Engineer: The target is the Hpt domain-containing protein from Breoghania sp.: MSATGASSDSGKNGVPVDLAHLARHTFGDRGLQQEVLALFENQSAIWMERLKRAGDASELSEAAHSLKGSARGIGAWQVAELAERLEVDGKATVGRLSMLEGDKVPSQAARDLTRDLEEALGETNTFIKAFLEDSGSAAKGGEDGADMTLG

The starting minibinder is: PPISPYGFLRIVEFEGFTFWFNVNLNEDGEVESVIPLKAQKALRQLSPEQLARLIDKAREEAREWLRQ

Modelled complex:
């Protein structure tokens, strides 16, 4: 039902994090996946706040660059793409305004991208919170009974 | 090293494995430290010499990323 509406926005299966990418780079290690995702959630919130409070396009571009790197690492492709577009806009704004010596405030396009980025990041971190709750619950619950006869 | 709120994640390929690092930045935006994530089981397989080379690679790649 919801697969067709969501699948085009984020990852392969309509989720905000490309879990196949994450599994490949963590070798399926659940503990590592949890550490990576928890770190991303904490750090991305800090970079998003700095980005929103950036006084000029240079600060905005720098924050976007760091957020882009972390997002690409975990396979949060929509967050990475929006961060990249925002970074590019910030660099272009800096170059244009350096000759005018005028107001270096972020462009209207940057404000629109920032709103879209914050929304995408919010969806991504909501997914991460749910993923970490399920992974922690599954690990704590010890529901590997299918392997109890073997182990 | 001090924990910095200004960090981001990097992936480093080394000897057939993928290693995750947190890159900490100082207030000037320069690399202050690179810290491998603790949960990585492959990290325990490295000799001290291999670990040193991995850390050096991670630092160099983080610096390259910041120059882009």

Analyst: All structures and outcomes here are predicted rather than measured, so real binding may differ.

Engineer: What does F8->Q/L9->V do in the binder's first strand?

Analyst: Computed binding goes down. Q8 adds a hydrogen bond to target S66, but the shorter V9 no longer reaches target L39, and binder W65 slips off target K68 and G69. The starting design remains the parent.

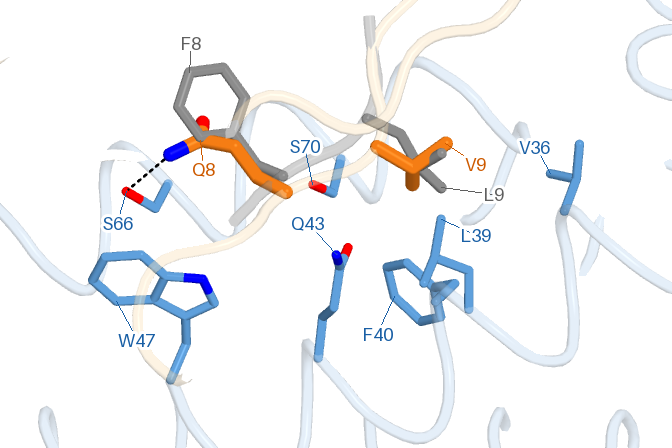
F8->Q/L9->V near target L39, F40 and S66, with old side chains gray, new ones orange and target residues blue. These views use one predicted model apiece and draw its polar contacts as dashes; the text counts only contacts that most of the models share.

Engineer: And G7->S/A39->S, in that strand and a loop?

Analyst: The pair ranks higher and becomes the parent. Both positions keep their backbone hydrogen bonds, while the new hydroxyls bond to the target, S7 to Q43 and S39 to E35. Either mutation could account for the gain.

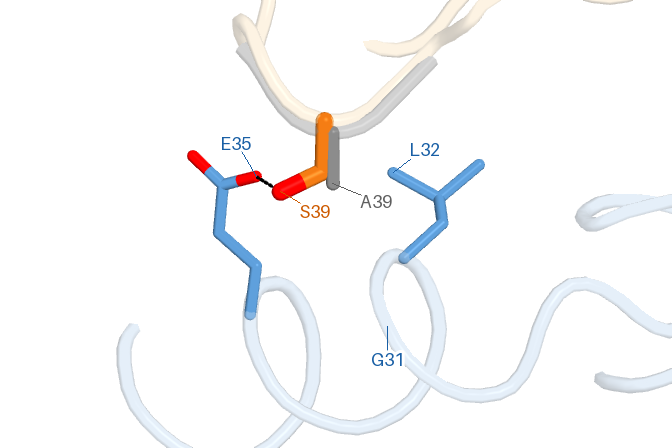
A39->S beside target G31, L32 and E35.

Engineer: How does L9->N fare?

Analyst: It ranks far lower. Asparagine bonds to target Q43, which binder N22 releases, and gives up target F40 and the backbone bond to S70. A polar amide probably suits this hydrophobic patch poorly.

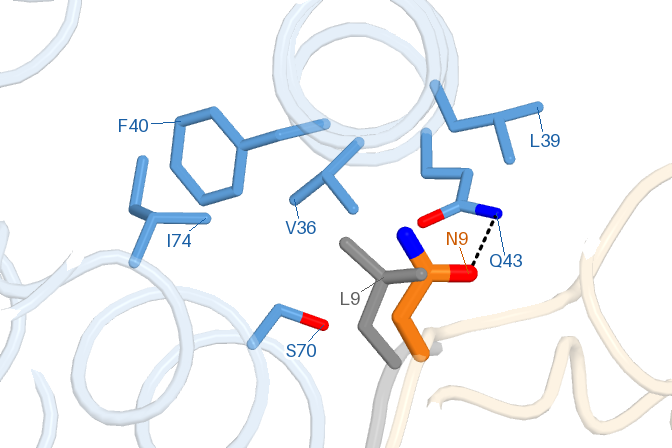
L9->N among target L39, F40, Q43 and S70.

Engineer: What about F8->S with the loop mutation Q40->M?

Analyst: Computed binding falls sharply. S8 trades the ring's packing against target S66 for a hydrogen bond to S70, and binder S7 loses target Q43. M40 still rests on target L32, so the missing ring is the likelier cause.

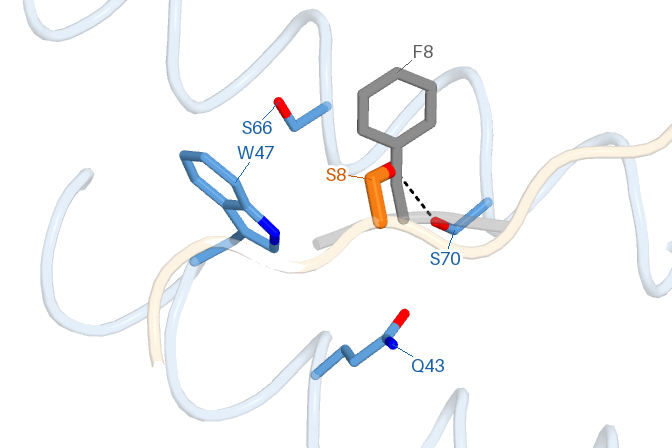
F8->S near target S66 and S70.

Engineer: And F8->Y with K41->Q, in the first helix?

Analyst: That underperforms in silico. Tyrosine only grazes target S66, where phenylalanine packs, perhaps because its hydroxyl fits awkwardly. Binder position 41 skims target D29 either way, though its effect is not isolated.

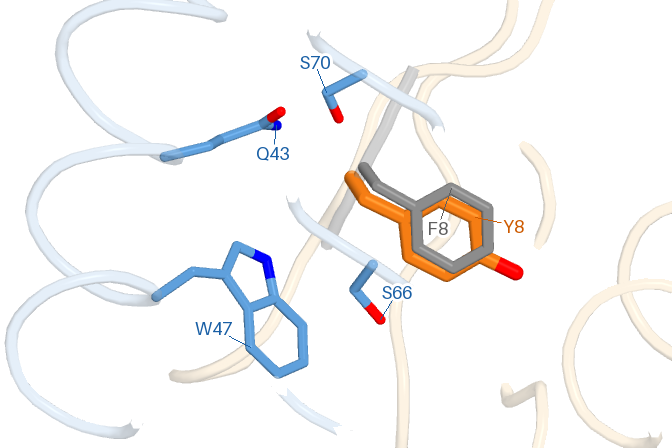
F8->Y near target Q43, W47, S66 and S70.

Engineer: What happens with W65->Y in the second helix?

Analyst: Computed binding goes up, making this the parent. Tyrosine gives up target K68 but still lies against H65 and G69, and now hydrogen-bonds to the backbone of both. Those bonds plausibly outweigh the smaller ring surface.

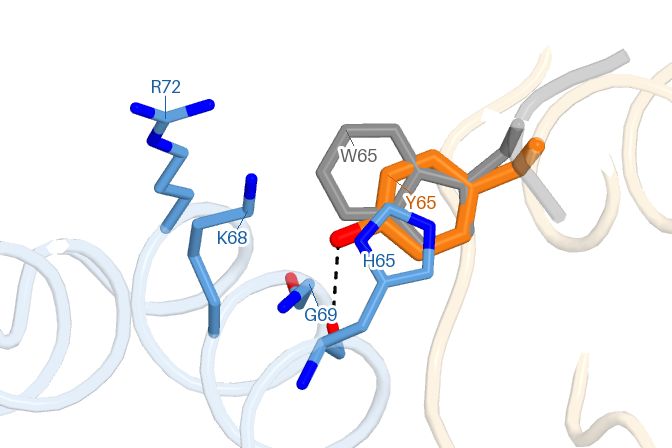
W65->Y beside target H65, K68 and G69.

Engineer: How about L25->A/L37->M, in the second strand and a loop?

Analyst: This step ranks lower. Alanine cannot reach target W47 as leucine does, and binder Y6 also leaves W47, while M37 loses target V36. Thinner hydrophobic packing at either site could be responsible.

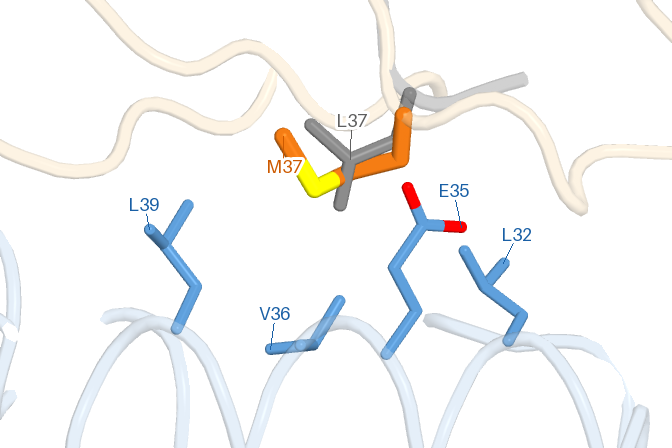
L37->M against target L32, E35, V36 and L39.

Engineer: What comes of W20->P/L25->I, both in the second strand?

Analyst: A large drop in computed binding. I25 keeps target W47, but P20 abandons the tryptophan's contacts with target L22, H25, T26, G73 and I74. Proline also lacks the backbone NH that strands use for pairing, so it is the likelier cause.

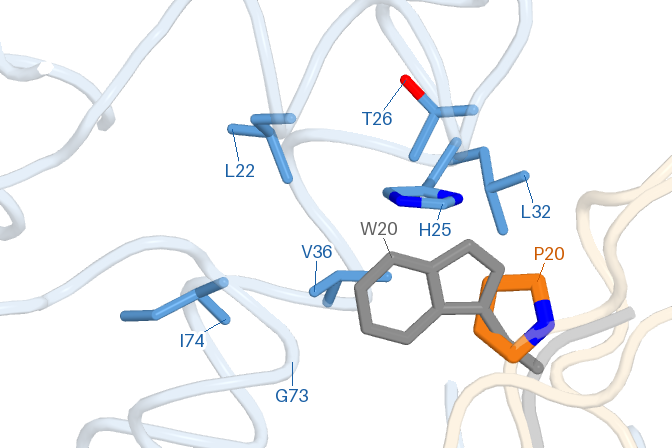
W20->P among target L22, H25, T26, V36 and I74.

Engineer: And K38->M/S39->Y in the loop?

Analyst: It ranks far below the parent. The backbone bonds to target E35 survive, and Y39 adds packing against target G31 and E35, but serine's side-chain bond disappears. Bulk seems a poor substitute, although removing lysine's charge near a glutamate may also matter.

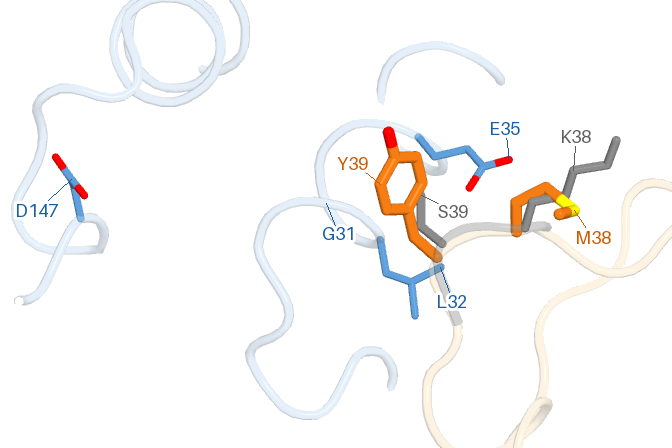
K38->M/S39->Y near target G31, L32 and E35.

Engineer: Where does S39->A/Y65->I land?

Analyst: Much lower in the ranking. Alanine has no hydroxyl for target E35. Isoleucine still touches target H65 but loses G69 and all the hydrogen bonds that position makes to the target. Both sites shed polar contacts, and their shares cannot be separated.

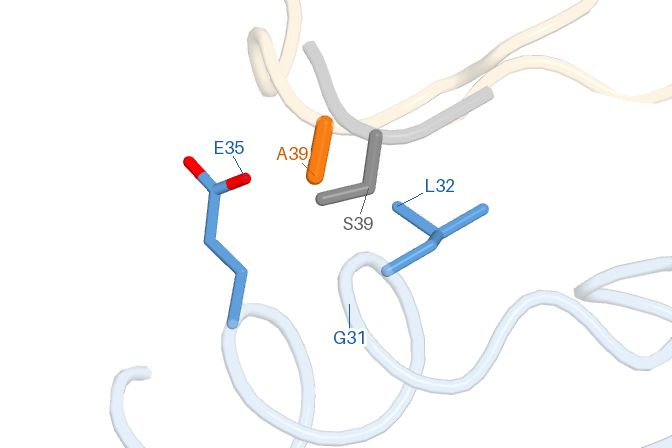
S39->A beside target L32 and E35.

Engineer: What about S39->G/Y65->W?

Analyst: It underperforms heavily in silico. Tryptophan resumes its original contacts, already seen to rank below tyrosine's. Glycine lets go of target L32 and E35, possibly because the loop becomes more flexible.

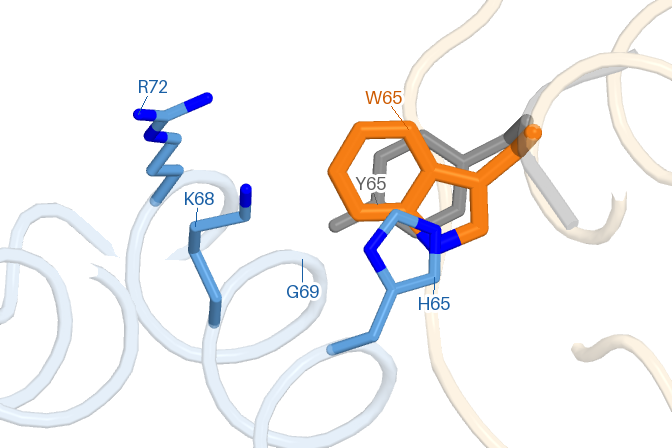
Y65->W near target H65, K68 and G69.

Engineer: How does F8->V/L37->R turn out?

Analyst: It ranks far lower. The binder cannot be placed reliably, so there are no new contacts to interpret. In the parent, F8 meets target S66 and L37 covers target L32, E35, V36 and L39, a mostly hydrophobic surface that may not tolerate arginine.

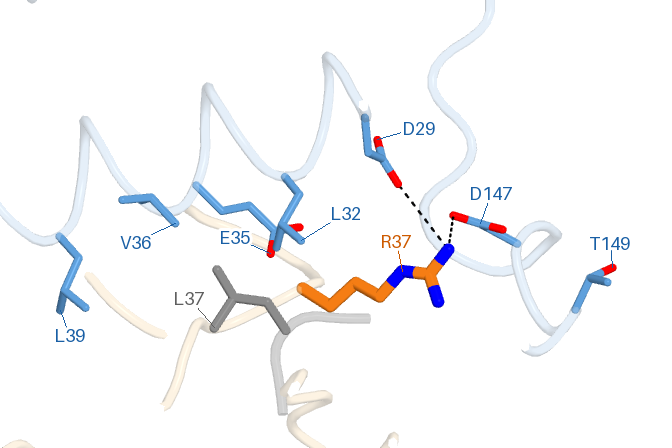
L37->R with target L32, E35, V36 and L39.

Engineer: What does W20->F do alone?

Analyst: Computed binding declines. Phenylalanine retains target H25, T26 and V36 but misses L22, G73 and I74, and has no ring NH for the H25 backbone. Both the indole's size and its donor appear useful.

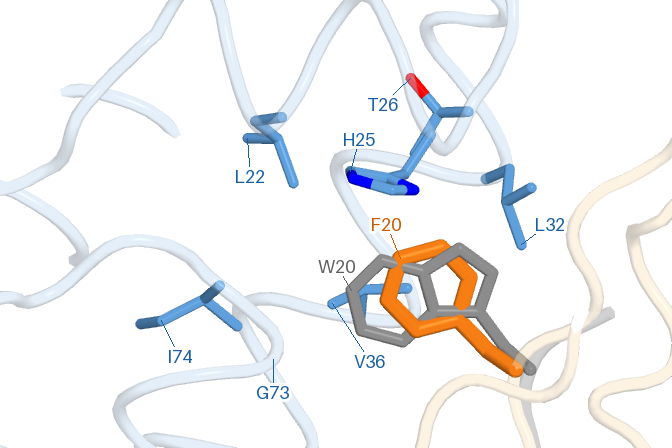
W20->F among target L22, H25, T26, V36 and G73.

Engineer: And Q40->E in the loop?

Analyst: The ranking is essentially unchanged, so the parent stays. Either side chain leans on target L32. A salt bridge appears between binder K41 and target D29, without evident benefit.

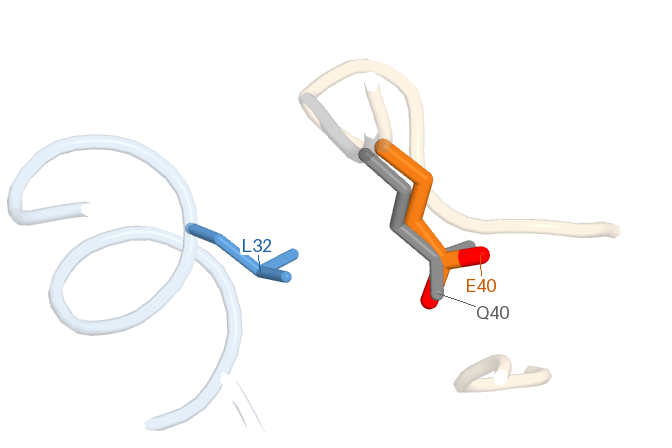
Q40->E beside target L32.

Engineer: What about I3->L, near the binder's N-terminus?

Analyst: Computed binding holds about level, and the mutation is not kept. Neither residue makes lasting contact with the target, which fits the indifference.

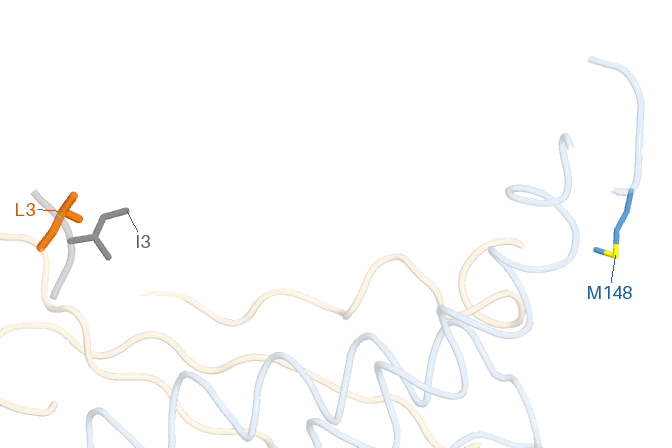
I3->L with target M148.

Engineer: How does L9->G compare?

Analyst: It ranks much lower. Glycine makes backbone bonds to target Q43 and S70 but has no side chain for L39 and F40. As with asparagine, the loss suggests that leucine's hydrophobic packing matters here.

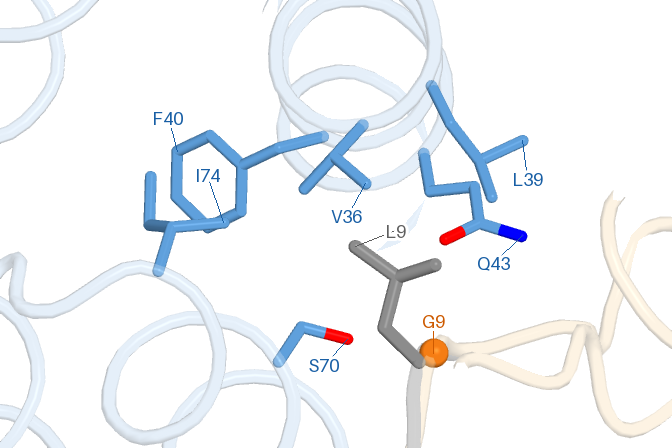
L9->G near target L39, F40, Q43 and S70.

Engineer: And K38->Y?

Analyst: Computed binding goes down. Tyrosine merely brushes the target, and its backbone no longer bonds to target E35. Binder S39 also loses its backbone bond there, and binder L37 leaves target V36, suggesting that the loop shifts.

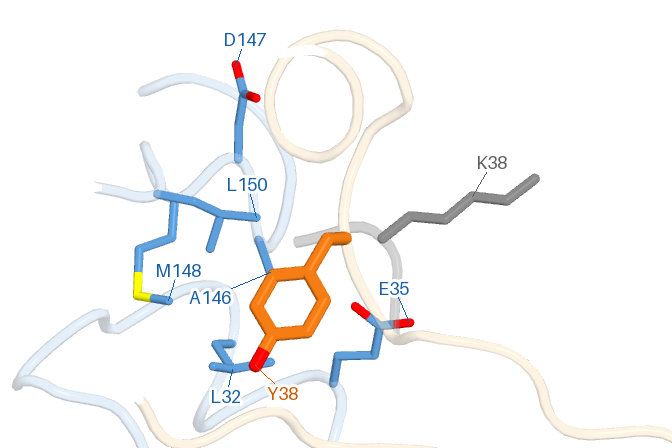
K38->Y near target L32, E35, A146 and M148.

Engineer: Which design is best overall?

Analyst: The one carrying G7->S/A39->S/W65->Y, which ranks far above the start and has a confidently predicted interface: PPISPYSFLRIVEFEGFTFWFNVNLNEDGEVESVIPLKSQKALRQLSPEQLARLIDKAREEAREYLRQ

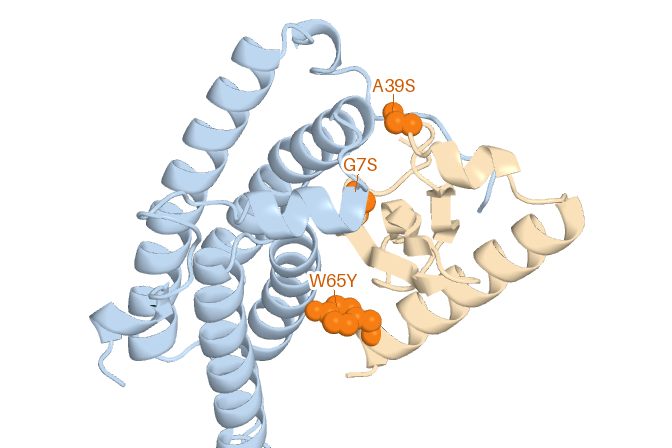
The final complex, with the target pale blue, the binder pale orange and side chains changed from the start as orange spheres.

Engineer: So what does this target want from a binder?

Analyst: The predictions favor a hydrophobic center on the binder's strands: tryptophan at 20 against target H25 and its neighbors, and leucine at 9 against target L39 and F40. Paired mutations also point to phenylalanine at 8 by target S66, an aliphatic residue at 25 by target W47, and leucine at 37 by target V36.

Around that center they favor hydroxyls: tyrosine at 65 for the backbone of target H65 and G69, and serines at 7 and 39, introduced together, for target Q43 and E35. They disfavor shrinking the central side chains or making them polar, even when a new hydrogen bond results, and loop changes that loosen the hold on target E35.